# Antibody variants against a Phytophthora RxLR effector

Target, an RxLR effector protein from Phytophthora: MPIGKNDFIESKMVVKLFTSRNFKVWSNYATELNKKDPETAMFAALKDVFGEKNVATMIVLGKDSWSSNSVAKKLETAQFKSWYERGQRPDDVLKNMLGVNIREIKMYPREMKIWEDYTRYDLKRKIKY

Starting antibody Fv (chains numbered sequentially, with H: marking heavy, L: light and no prefix the target): VH: QVQLQESGPGLVKPSETLSLTCTVSGFSVSYYSWHWVRQAPGKGLEWLGVIYSNGNTEYNTPFTSRLTISVDTSKNQFSLKLSSVTAADTAVYYCARSGGSGLQHWGQGTLVTVSS VL: EIVLTQSPDFQSVTPKEKVTITCRASQSVSSFLHWYQQKPDQSPKLLIKHVSQSLDGIPSRFSGSGSGTDFTLTINSLEAEDAATYYCQQALRYPDTFGQGTKLEIK

Predicted starting complex, target first:
């Protein structure tokens, strides 16, 4: 796998990864280990390998291709759930997870889209006492 | 069940450092974001700051030079230190946990009086 | 800093009446506006998040509305246990800020 925490990320590399046979084997293994919530386990493992920011970028790029879109959307939901459960607001995601200052957001269209999509997720979530 | 409990001295002398600890039970302190809020007697709520699971902090502007929020994972606690206190720092201090963007869980609060 | 101004500061209310509390922000907070209830000698309690989303267990007589800069907390058919101070809070931009509070008393 060519992508690490400090690697530059390209769409072709992400699509190849998410559609690869090795990724499918790994995904099936993660599902066996956590049958209730396999997507959360998959996201956590990807975060450990690539880092929070790189996984967010990979998800956005994976959503842009028909062949990887389904996997990328599942990982996106798991990532948003993780952020929400850790009390991260949309602006906290920018600063703490993506390394972007909100005042500069228009210079970061990819991160702006993540911010917008997570804001929508946050607004729709119910919490219980 | 998440429980938050503030602890520390109830009386602090002017110019000294106010030091409070919030003990968390029911959840790991390393997993959530943790806030401090205070309320001067008869006054409204004032947000002081937050510490995140990654150790990053945000402080309210008047406090950036005096406030430190930190986490002790071995004791499952987070704490507040406020230096150079004056009578204006007399308040009930609350620790709180966010659930998303709202402050869902609160400690019961502890009164700290700054007096000679 | 985003300033939140509540109205009124204080209101004495007869049980079963409808109560309306307003919160106005100095700039748009989108939907990142929350409401808290604080009874005497108690910690604040989150009632409504994101303008209108009541937490589970909050009585249905509490509702919220508004957007942008103008927000309202409504208590339909006030009960004696609702005597408290109510605060709005914006959580869009740090620093978090609270309104000055609205104290409700029962006549």
């Amino acid at each position: 796998m060519p992508i690490g925490k400090n690697d530059f990320i390209e769409s072709k590399m992400v699509v190849k990864l998410f559609t690869s046979r090795n990724f499918k084997v790994w995904s099936n293994y993660a599902t066996e280990l956590n049958k209730k919530d396999p997507e959360t386990a998959m996201f956590a493992a990807l975060k450990d390998v690539f880092g929070e920011k790189n996984v967010a970028t990979m998800i956005v790029l994976g959503k842009d291709s028909w062949s990887s879109n389904s996997v990328a959307k599942k990982l996106e939901t798991a990532q948003f759930k993780s952020w929400y459960e850790r009390g991260q607001r949309p602006d906290d995601v920018l600063k703490n997870m993506l390394g972007v200052n909100i005042r500069e957001i228009k210079m970061y269209p990819r991160e702006m889209k993540i911010w917008e999509d997570y804001t929508r997720y946050d607004l729709k979530r119910k919490i219980k006492y | 069940q998440v429980q938050l409990q503030e602890s520390g001295p109830g009386l602090v002398k002017p110019s000294e450092t106010l030091s409070l600890t919030c003990t968390v039970s029911g959840f790991s302190v390393s997993y959530y974001s943790w806030h401090w809020v205070r309320q001067a007697p008869g006054k409204g709520l004032e947000w002081l700051g937050v510490i995140y699971s990654n150790g990053n902090t945000e402080y309210n502007t008047p406090f950036t030079s005096r406030l430190t929020i930190s986490v002790d994972t071995s004791k499952n606690q987070f704490s507040l230190k406020l230096s150079s206190v004056t009578a204006a720092d007399t308040a009930v201090y609350y620790c709180a946990r966010s659930g998303g963007s709202g402050l869902q869980h609160w400690g019961q609060g502890t009164l700290v009086t700054v007096s000679s | 800093e985003i300033v939140l101004t509540q109205s009124p500061d204080f209101q004495s209310v007869t049980p079963k009446e409808k109560v309306t509390i307003t919160c106005r922000a100095s700039q748009s907070v989108s939907s990142f506006l929350h409401w808290y209830q604080q009874k005497p000698d108690q910690s604040p309690k989150l009632l409504i998040k994101h303008v209108s989303q009541s937490l589970d267990g909050i009585p249905s007589r509490f509702s919220g509305s508004g957007s942008g800069t103008d927000f309202t907390l409504t208590i339909n058919s006030l009960e004696a246990e609702d005597a408290a101070t109510y605060y709005c809070q914006q959580a869009l931009r740090y620093p978090d800020t609270f309104g000055q509070g609205t104290k409700l008393e029962i006549k």

All structures and binding effects described here are computed predictions, and none has been measured in an experiment.

## H:Y32F, L:L55Y and L:D96G

With H:Y32F, L:L55Y and L:D96G, the candidate ranks far worse than the starting design, which serves as the reference. In the reference, H:Y32 rests against target E85, L:L55 lies against I127 and Y129, and L:D96 forms a salt bridge with R89. The replacements remove a hydroxyl, enlarge a hydrophobic side chain and delete a charge. The candidate cannot be placed reliably on the target, and no single change can be blamed.

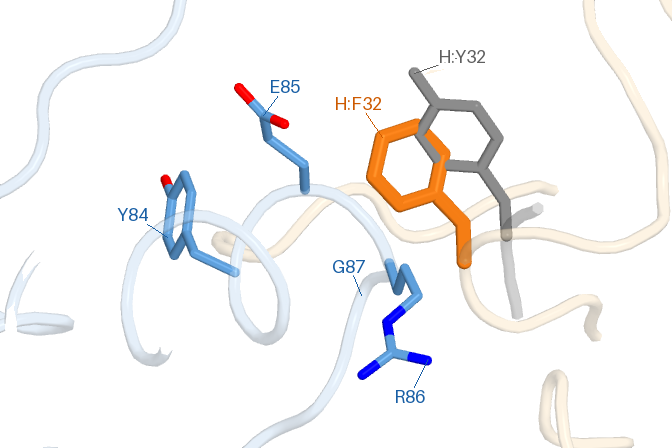
H:Y32F on the reference pose near target E85 and R86, with the old side chain gray, the new one orange and target residues blue. In every panel, a dashed line is a polar contact in that particular model; a bond that most other predictions lack is treated as absent in the text.

## H:S53R

Predicted binding is far weaker with H:S53R. This CDR-H2 serine only grazes target R86. A long, positive arginine could crowd or repel that residue, although no dependable model of the new complex is available to show it.

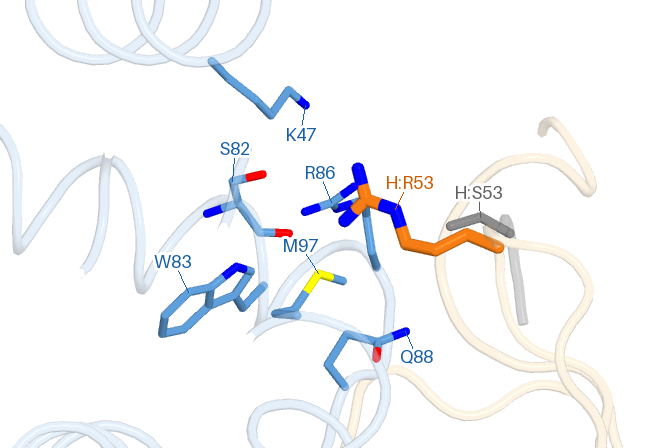
H:S53R on the reference pose near target W83, R86 and Q88.

## L:D96N

The L:D96N candidate ranks far worse. Asparagine is about the size of the CDR-L3 aspartate but lacks the charge that pairs with target R89. The binding arrangement becomes uncertain after this small change, which suggests that the charge itself matters.

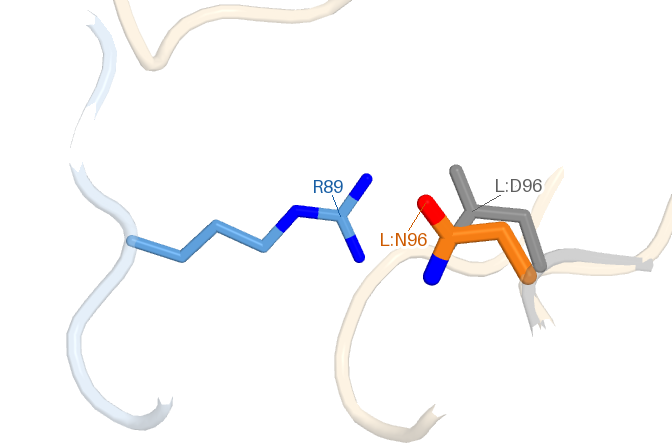
L:D96N on the reference pose beside target R89.

## L:Y94D

L:Y94D makes predicted binding much weaker. The CDR-L3 tyrosine lies against target R89 and D92 and hydrogen-bonds to D92. Aspartate gives up the ring and brings a negative charge toward D92, and either effect may explain why no reliable complex emerges.

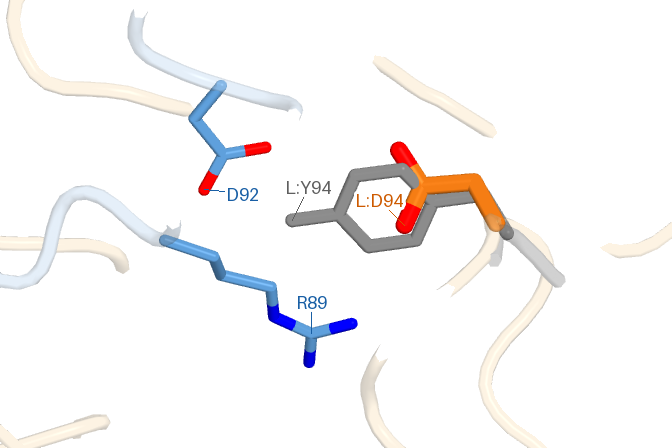
L:Y94D on the reference pose with target R89 and D92.

## H:S101K

With H:S101K, the design ranks worse. The CDR-H3 serine makes marginal contact with target D122. Lysine could in principle pair with that acid, but its placement is unresolved. It may be too long for the space, or too close to the positive R89.

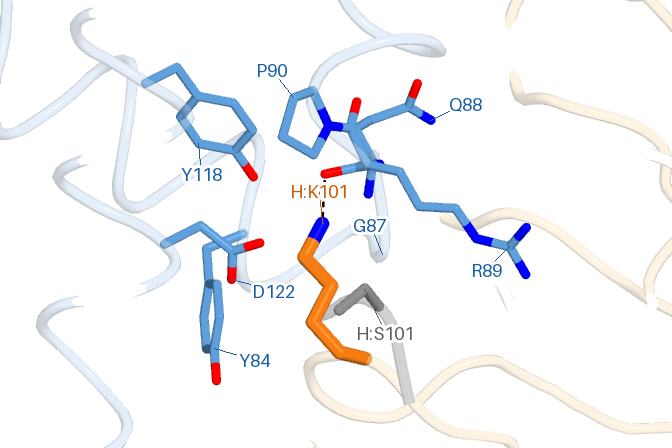
H:S101K among target Y84, R89, Y118 and D122.

## H:E58Y

The replacement H:E58Y ranks far worse. It exchanges a CDR-H2 glutamate, salt-bridged to target K95, for a bulky aromatic residue. Without a trustworthy model of the candidate, the result does not establish that the bridge is needed, since the ring may simply fit poorly.

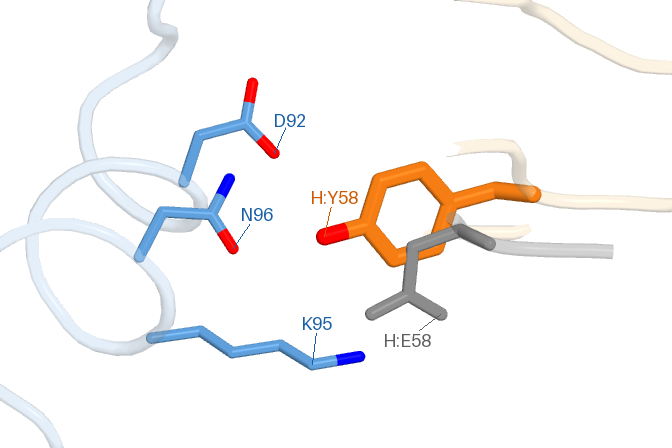
H:E58Y near target D92, K95 and N96.

## H:Y32E, H:E58D and H:S98T

Together, H:Y32E, H:E58D and H:S98T give far weaker predicted binding. An acid replaces the ring beside target E85, the side chain reaching K95 shortens, and a branched residue replaces the serine that skims G87. Repulsion from E85 is plausible, but the new contacts are uncertain and the effects cannot be separated.

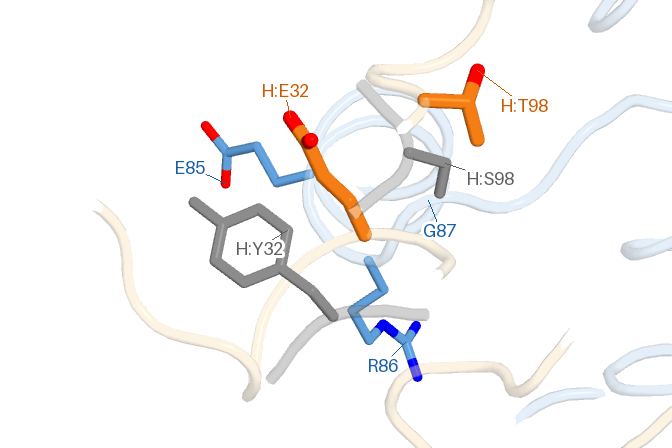
H:Y32E and H:S98T with target E85, R86 and G87.

## L:A91E

L:A91E ranks far worse than the reference. The alanine hydrogen-bonds to target R89 through its backbone. Although glutamate complements arginine in charge, the candidate finds no convincing position on the target. The larger side chain may obstruct the close approach that the backbone bond requires.

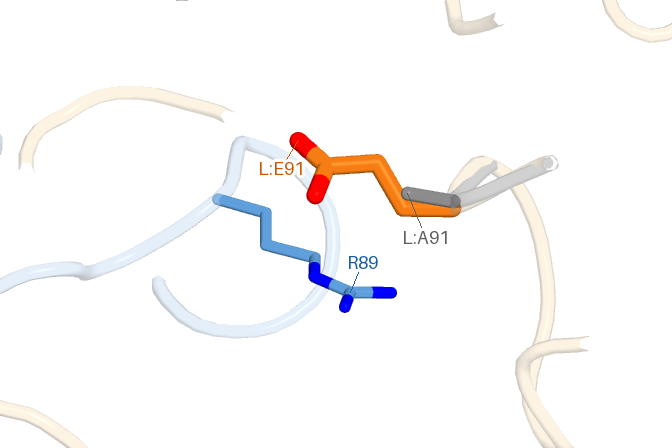
L:A91E on the reference pose beside target R89.

## H:N54Q, H:N56Y and H:T57Q

Predicted binding is weaker when CDR-H2 carries H:N54Q, H:N56Y and H:T57Q. In the reference, H:N56 hydrogen-bonds to target N96, while H:N54 and H:T57 only brush N96 and K95, respectively. Added bulk or loss of the amide's hydrogen bond could be responsible, but the model is too uncertain to tell.

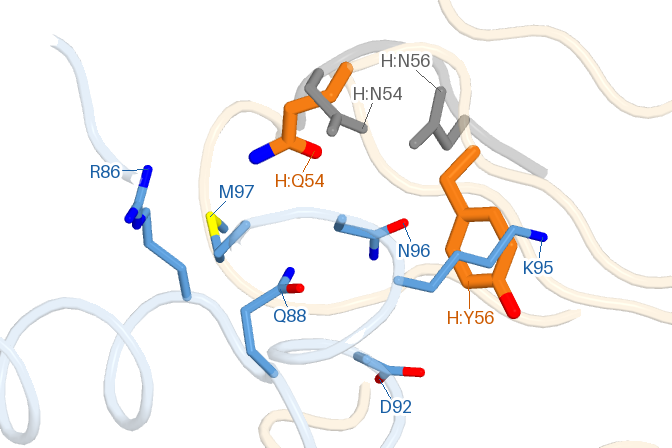
H:N54Q and H:N56Y on the reference pose near target D92, K95 and N96.

## H:Y31D

The candidate carrying H:Y31D ranks worse. The CDR-H1 tyrosine leans on target R86, whereas the aspartate's contacts cannot be established. An acid might attract R86, but E85 is adjacent, and repulsion from it may outweigh any gain.

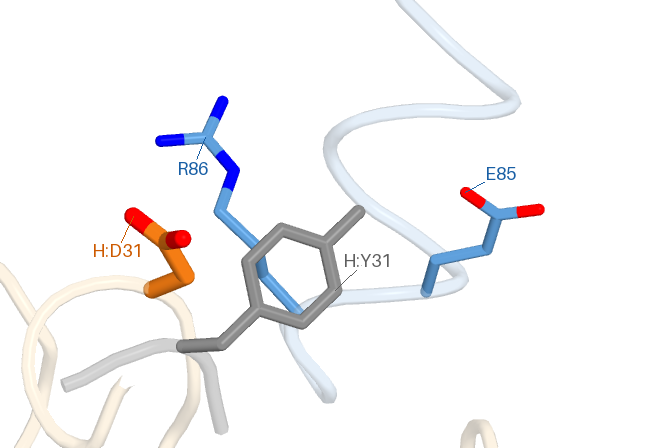
H:Y31D with target E85 and R86.

## H:H35A, H:T57A and L:L55Y

Combining H:H35A, H:T57A and L:L55Y leaves predicted binding far weaker. The alanines trim residues that scarcely reach target R89 and K95, while tyrosine enlarges the leucine against I127 and Y129. No reliable arrangement results. L:L55Y has now appeared in two poorly ranked candidates, which hints at crowding, though neither isolates it.

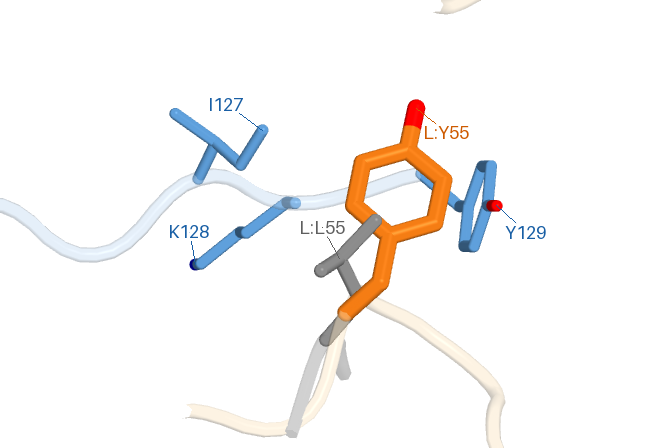
L:L55Y on the reference pose with target I127, K128 and Y129.

## H:Y31R

H:Y31R ranks better, and this candidate becomes the reference. In place of the tyrosine's contact with target R86, arginine forms a salt bridge with E85. Taken with the aspartate result, this suggests that position 31 responds to the negative charge of E85.

Nearby, H:Y32 gains contact with Y84 and a backbone-to-backbone hydrogen bond with E85, and the H:S101 backbone bonds to D122. In exchange, H:Q104 and L:Q53 lose their bonds to the backbones of K128 and L123, and L:K49 no longer rests against I127.

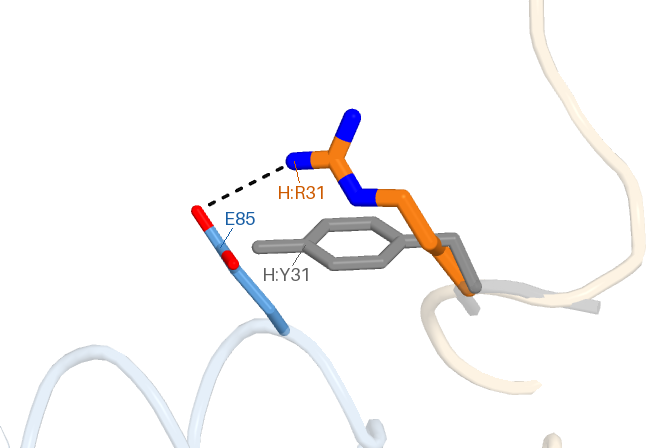
H:Y31R beside target E85, with the earlier binder overlaid on the candidate's pose.

## H:E58I, H:G99L and H:Q104V

Adding H:E58I, H:G99L and H:Q104V makes predicted binding stronger, and all three join H:Y31R in the reference. In CDR-H3, glycine 99 offers little contact, whereas leucine reaches target Y84, E85 and I127. Valine 104 gives up the glutamine's hydrogen bond to Y84 but keeps I127 and adds Y129. Better nonpolar packing is a likely explanation, although no replacement is tested alone.

Isoleucine 58 has no stable target partner, so the K95 salt bridge is dispensable in this combination. The bridge from H:R31 to E85 also disappears, as do the contacts H:Y32 has just gained. Instead, H:S33 forms hydrogen bonds with the R86 backbone, and H:R97 with the E85 backbone.

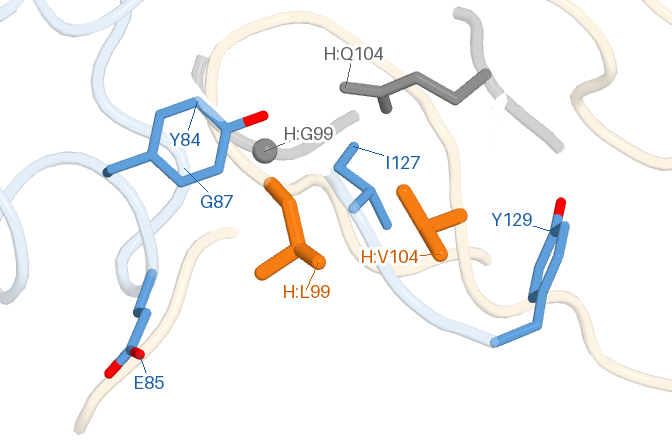
H:G99L and H:Q104V with target Y84, E85, I127 and Y129.

## H:Y32D, H:Y52N and L:A91E

The set H:Y32D, H:Y52N and L:A91E ranks far worse. It removes the ring lying against target E85 and R86, along with the tyrosine that contacts and hydrogen-bonds to D92. The resulting complex is poorly defined. Because L:A91E is already very unfavorable alone in the starting design, the cost of losing either tyrosine remains unknown.

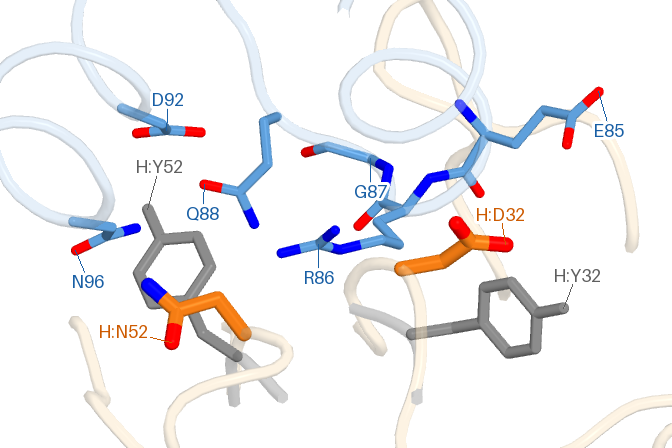
H:Y52N and H:Y32D on the reference pose near target E85, R86 and D92.

## H:S33N

With H:S33N the candidate ranks better, and it is kept as the reference. Asparagine preserves the serine's backbone pairing with target R86, its contact with G87 and its hydrogen bond to Q88. The other bond to the R86 backbone gives way to one with the G87 backbone, and both H:N33 and H:S53 now nestle against R86. The slightly longer polar side chain appears to fit this turn of the target more closely.

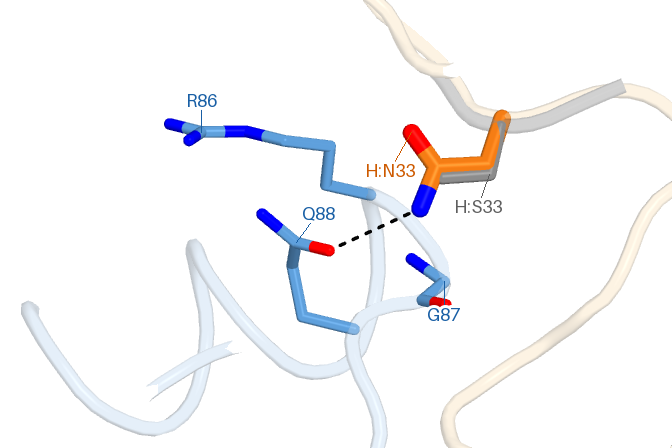
H:S33N with target R86, G87 and Q88.

## H:L99E, H:V104L and L:L55V

Predicted binding becomes far weaker with H:L99E, H:V104L and L:L55V. In the reference, all three positions meet target I127, with H:L99 also covering Y84 and E85 and the others Y129. None of the new residues holds a consistent contact, and H:N33 loses its packing against R86 and G87 and its bond to Q88. A carboxylate in this hydrophobic cluster, close to E85, is a plausible cause, though the two changes of shape may contribute.

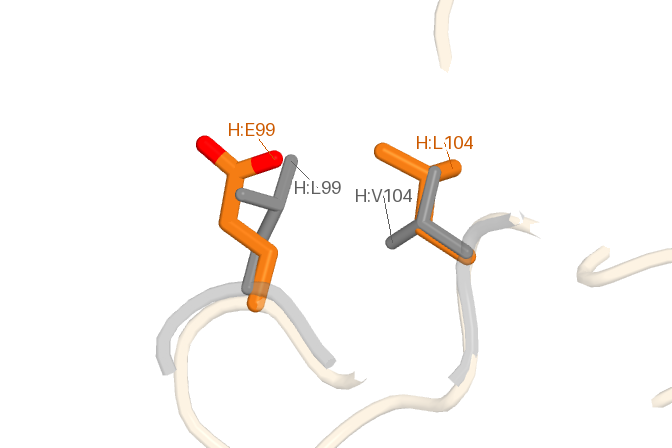
H:L99E and H:V104L, with the earlier binder overlaid on the candidate's pose.

## H:R31E, H:N33Y and L:Y94W

A candidate with H:R31E, H:N33Y and L:Y94W ranks far worse. H:R31 now only grazes target R86, but glutamate again puts an acid near E85. Tyrosine replaces the compact amide fitted to R86, G87 and Q88, and tryptophan lacks the hydroxyl of L:Y94, a hydrogen-bond partner of R89 and D92. Any of these could matter, and the uncertain model does not distinguish them.

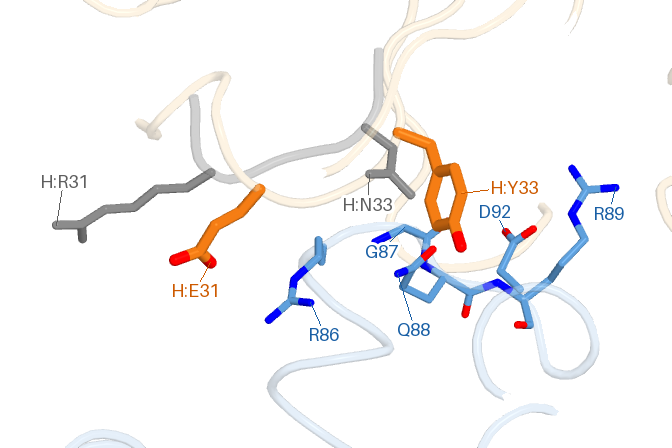
H:N33Y and H:R31E on the reference pose near target R86, G87 and Q88.

## The design with H:Y31R, H:S33N, H:E58I, H:G99L and H:Q104V

The best design carries these five replacements, ranks far better than the start and has a confidently predicted interface.

Its sequence: VH: QVQLQESGPGLVKPSETLSLTCTVSGFSVSRYNWHWVRQAPGKGLEWLGVIYSNGNTIYNTPFTSRLTISVDTSKNQFSLKLSSVTAADTAVYYCARSLGSGLVHWGQGTLVTVSS VL: EIVLTQSPDFQSVTPKEKVTITCRASQSVSSFLHWYQQKPDQSPKLLIKHVSQSLDGIPSRFSGSGSGTDFTLTINSLEAEDAATYYCQQALRYPDTFGQGTKLEIK

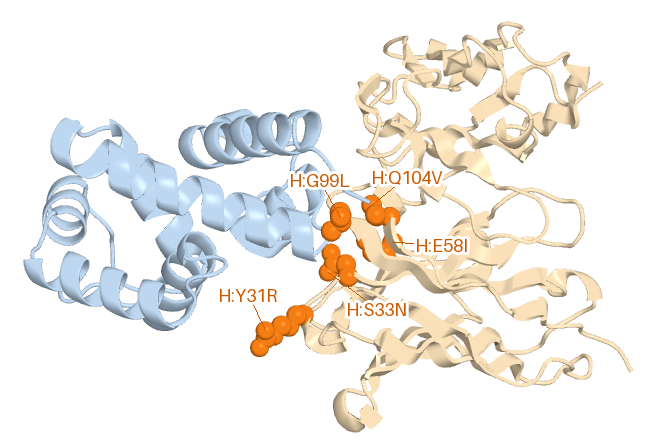
The whole final complex, with the target pale blue, the binder pale orange and side chains that differ from the start as orange spheres.

## What the target asks of a binder

The predictions favor hydrophobic coverage of target Y84, I127 and Y129, supplied jointly by H:L99, H:V104 and L:L55. Along E85 to Q88, they favor a compact hydrogen-bonding residue, asparagine, at H:33, beside the retained ring of H:Y32. Arginine is preferred to an acid at H:31, although its salt bridge does not persist in the final model.

Around target R89 and D92, the favored arrangement has a negative charge at L:96, tyrosine at L:94 and a small residue at L:91, with H:Y52 also bonding to D92. L:K49, L:H50 and L:Q53 add hydrogen bonds along D122 to R125, but no candidate varies them.

The predictions argue against neutralizing L:D96, placing acids at H:31, L:91 or L:94, introducing long basic side chains at H:53 or H:101, and putting tyrosine at H:58. Less directly, they also disfavor charge within the hydrophobic cluster. A nearby opposite charge on the target is not enough to justify a replacement, which must also suit the available space and the neighboring residues.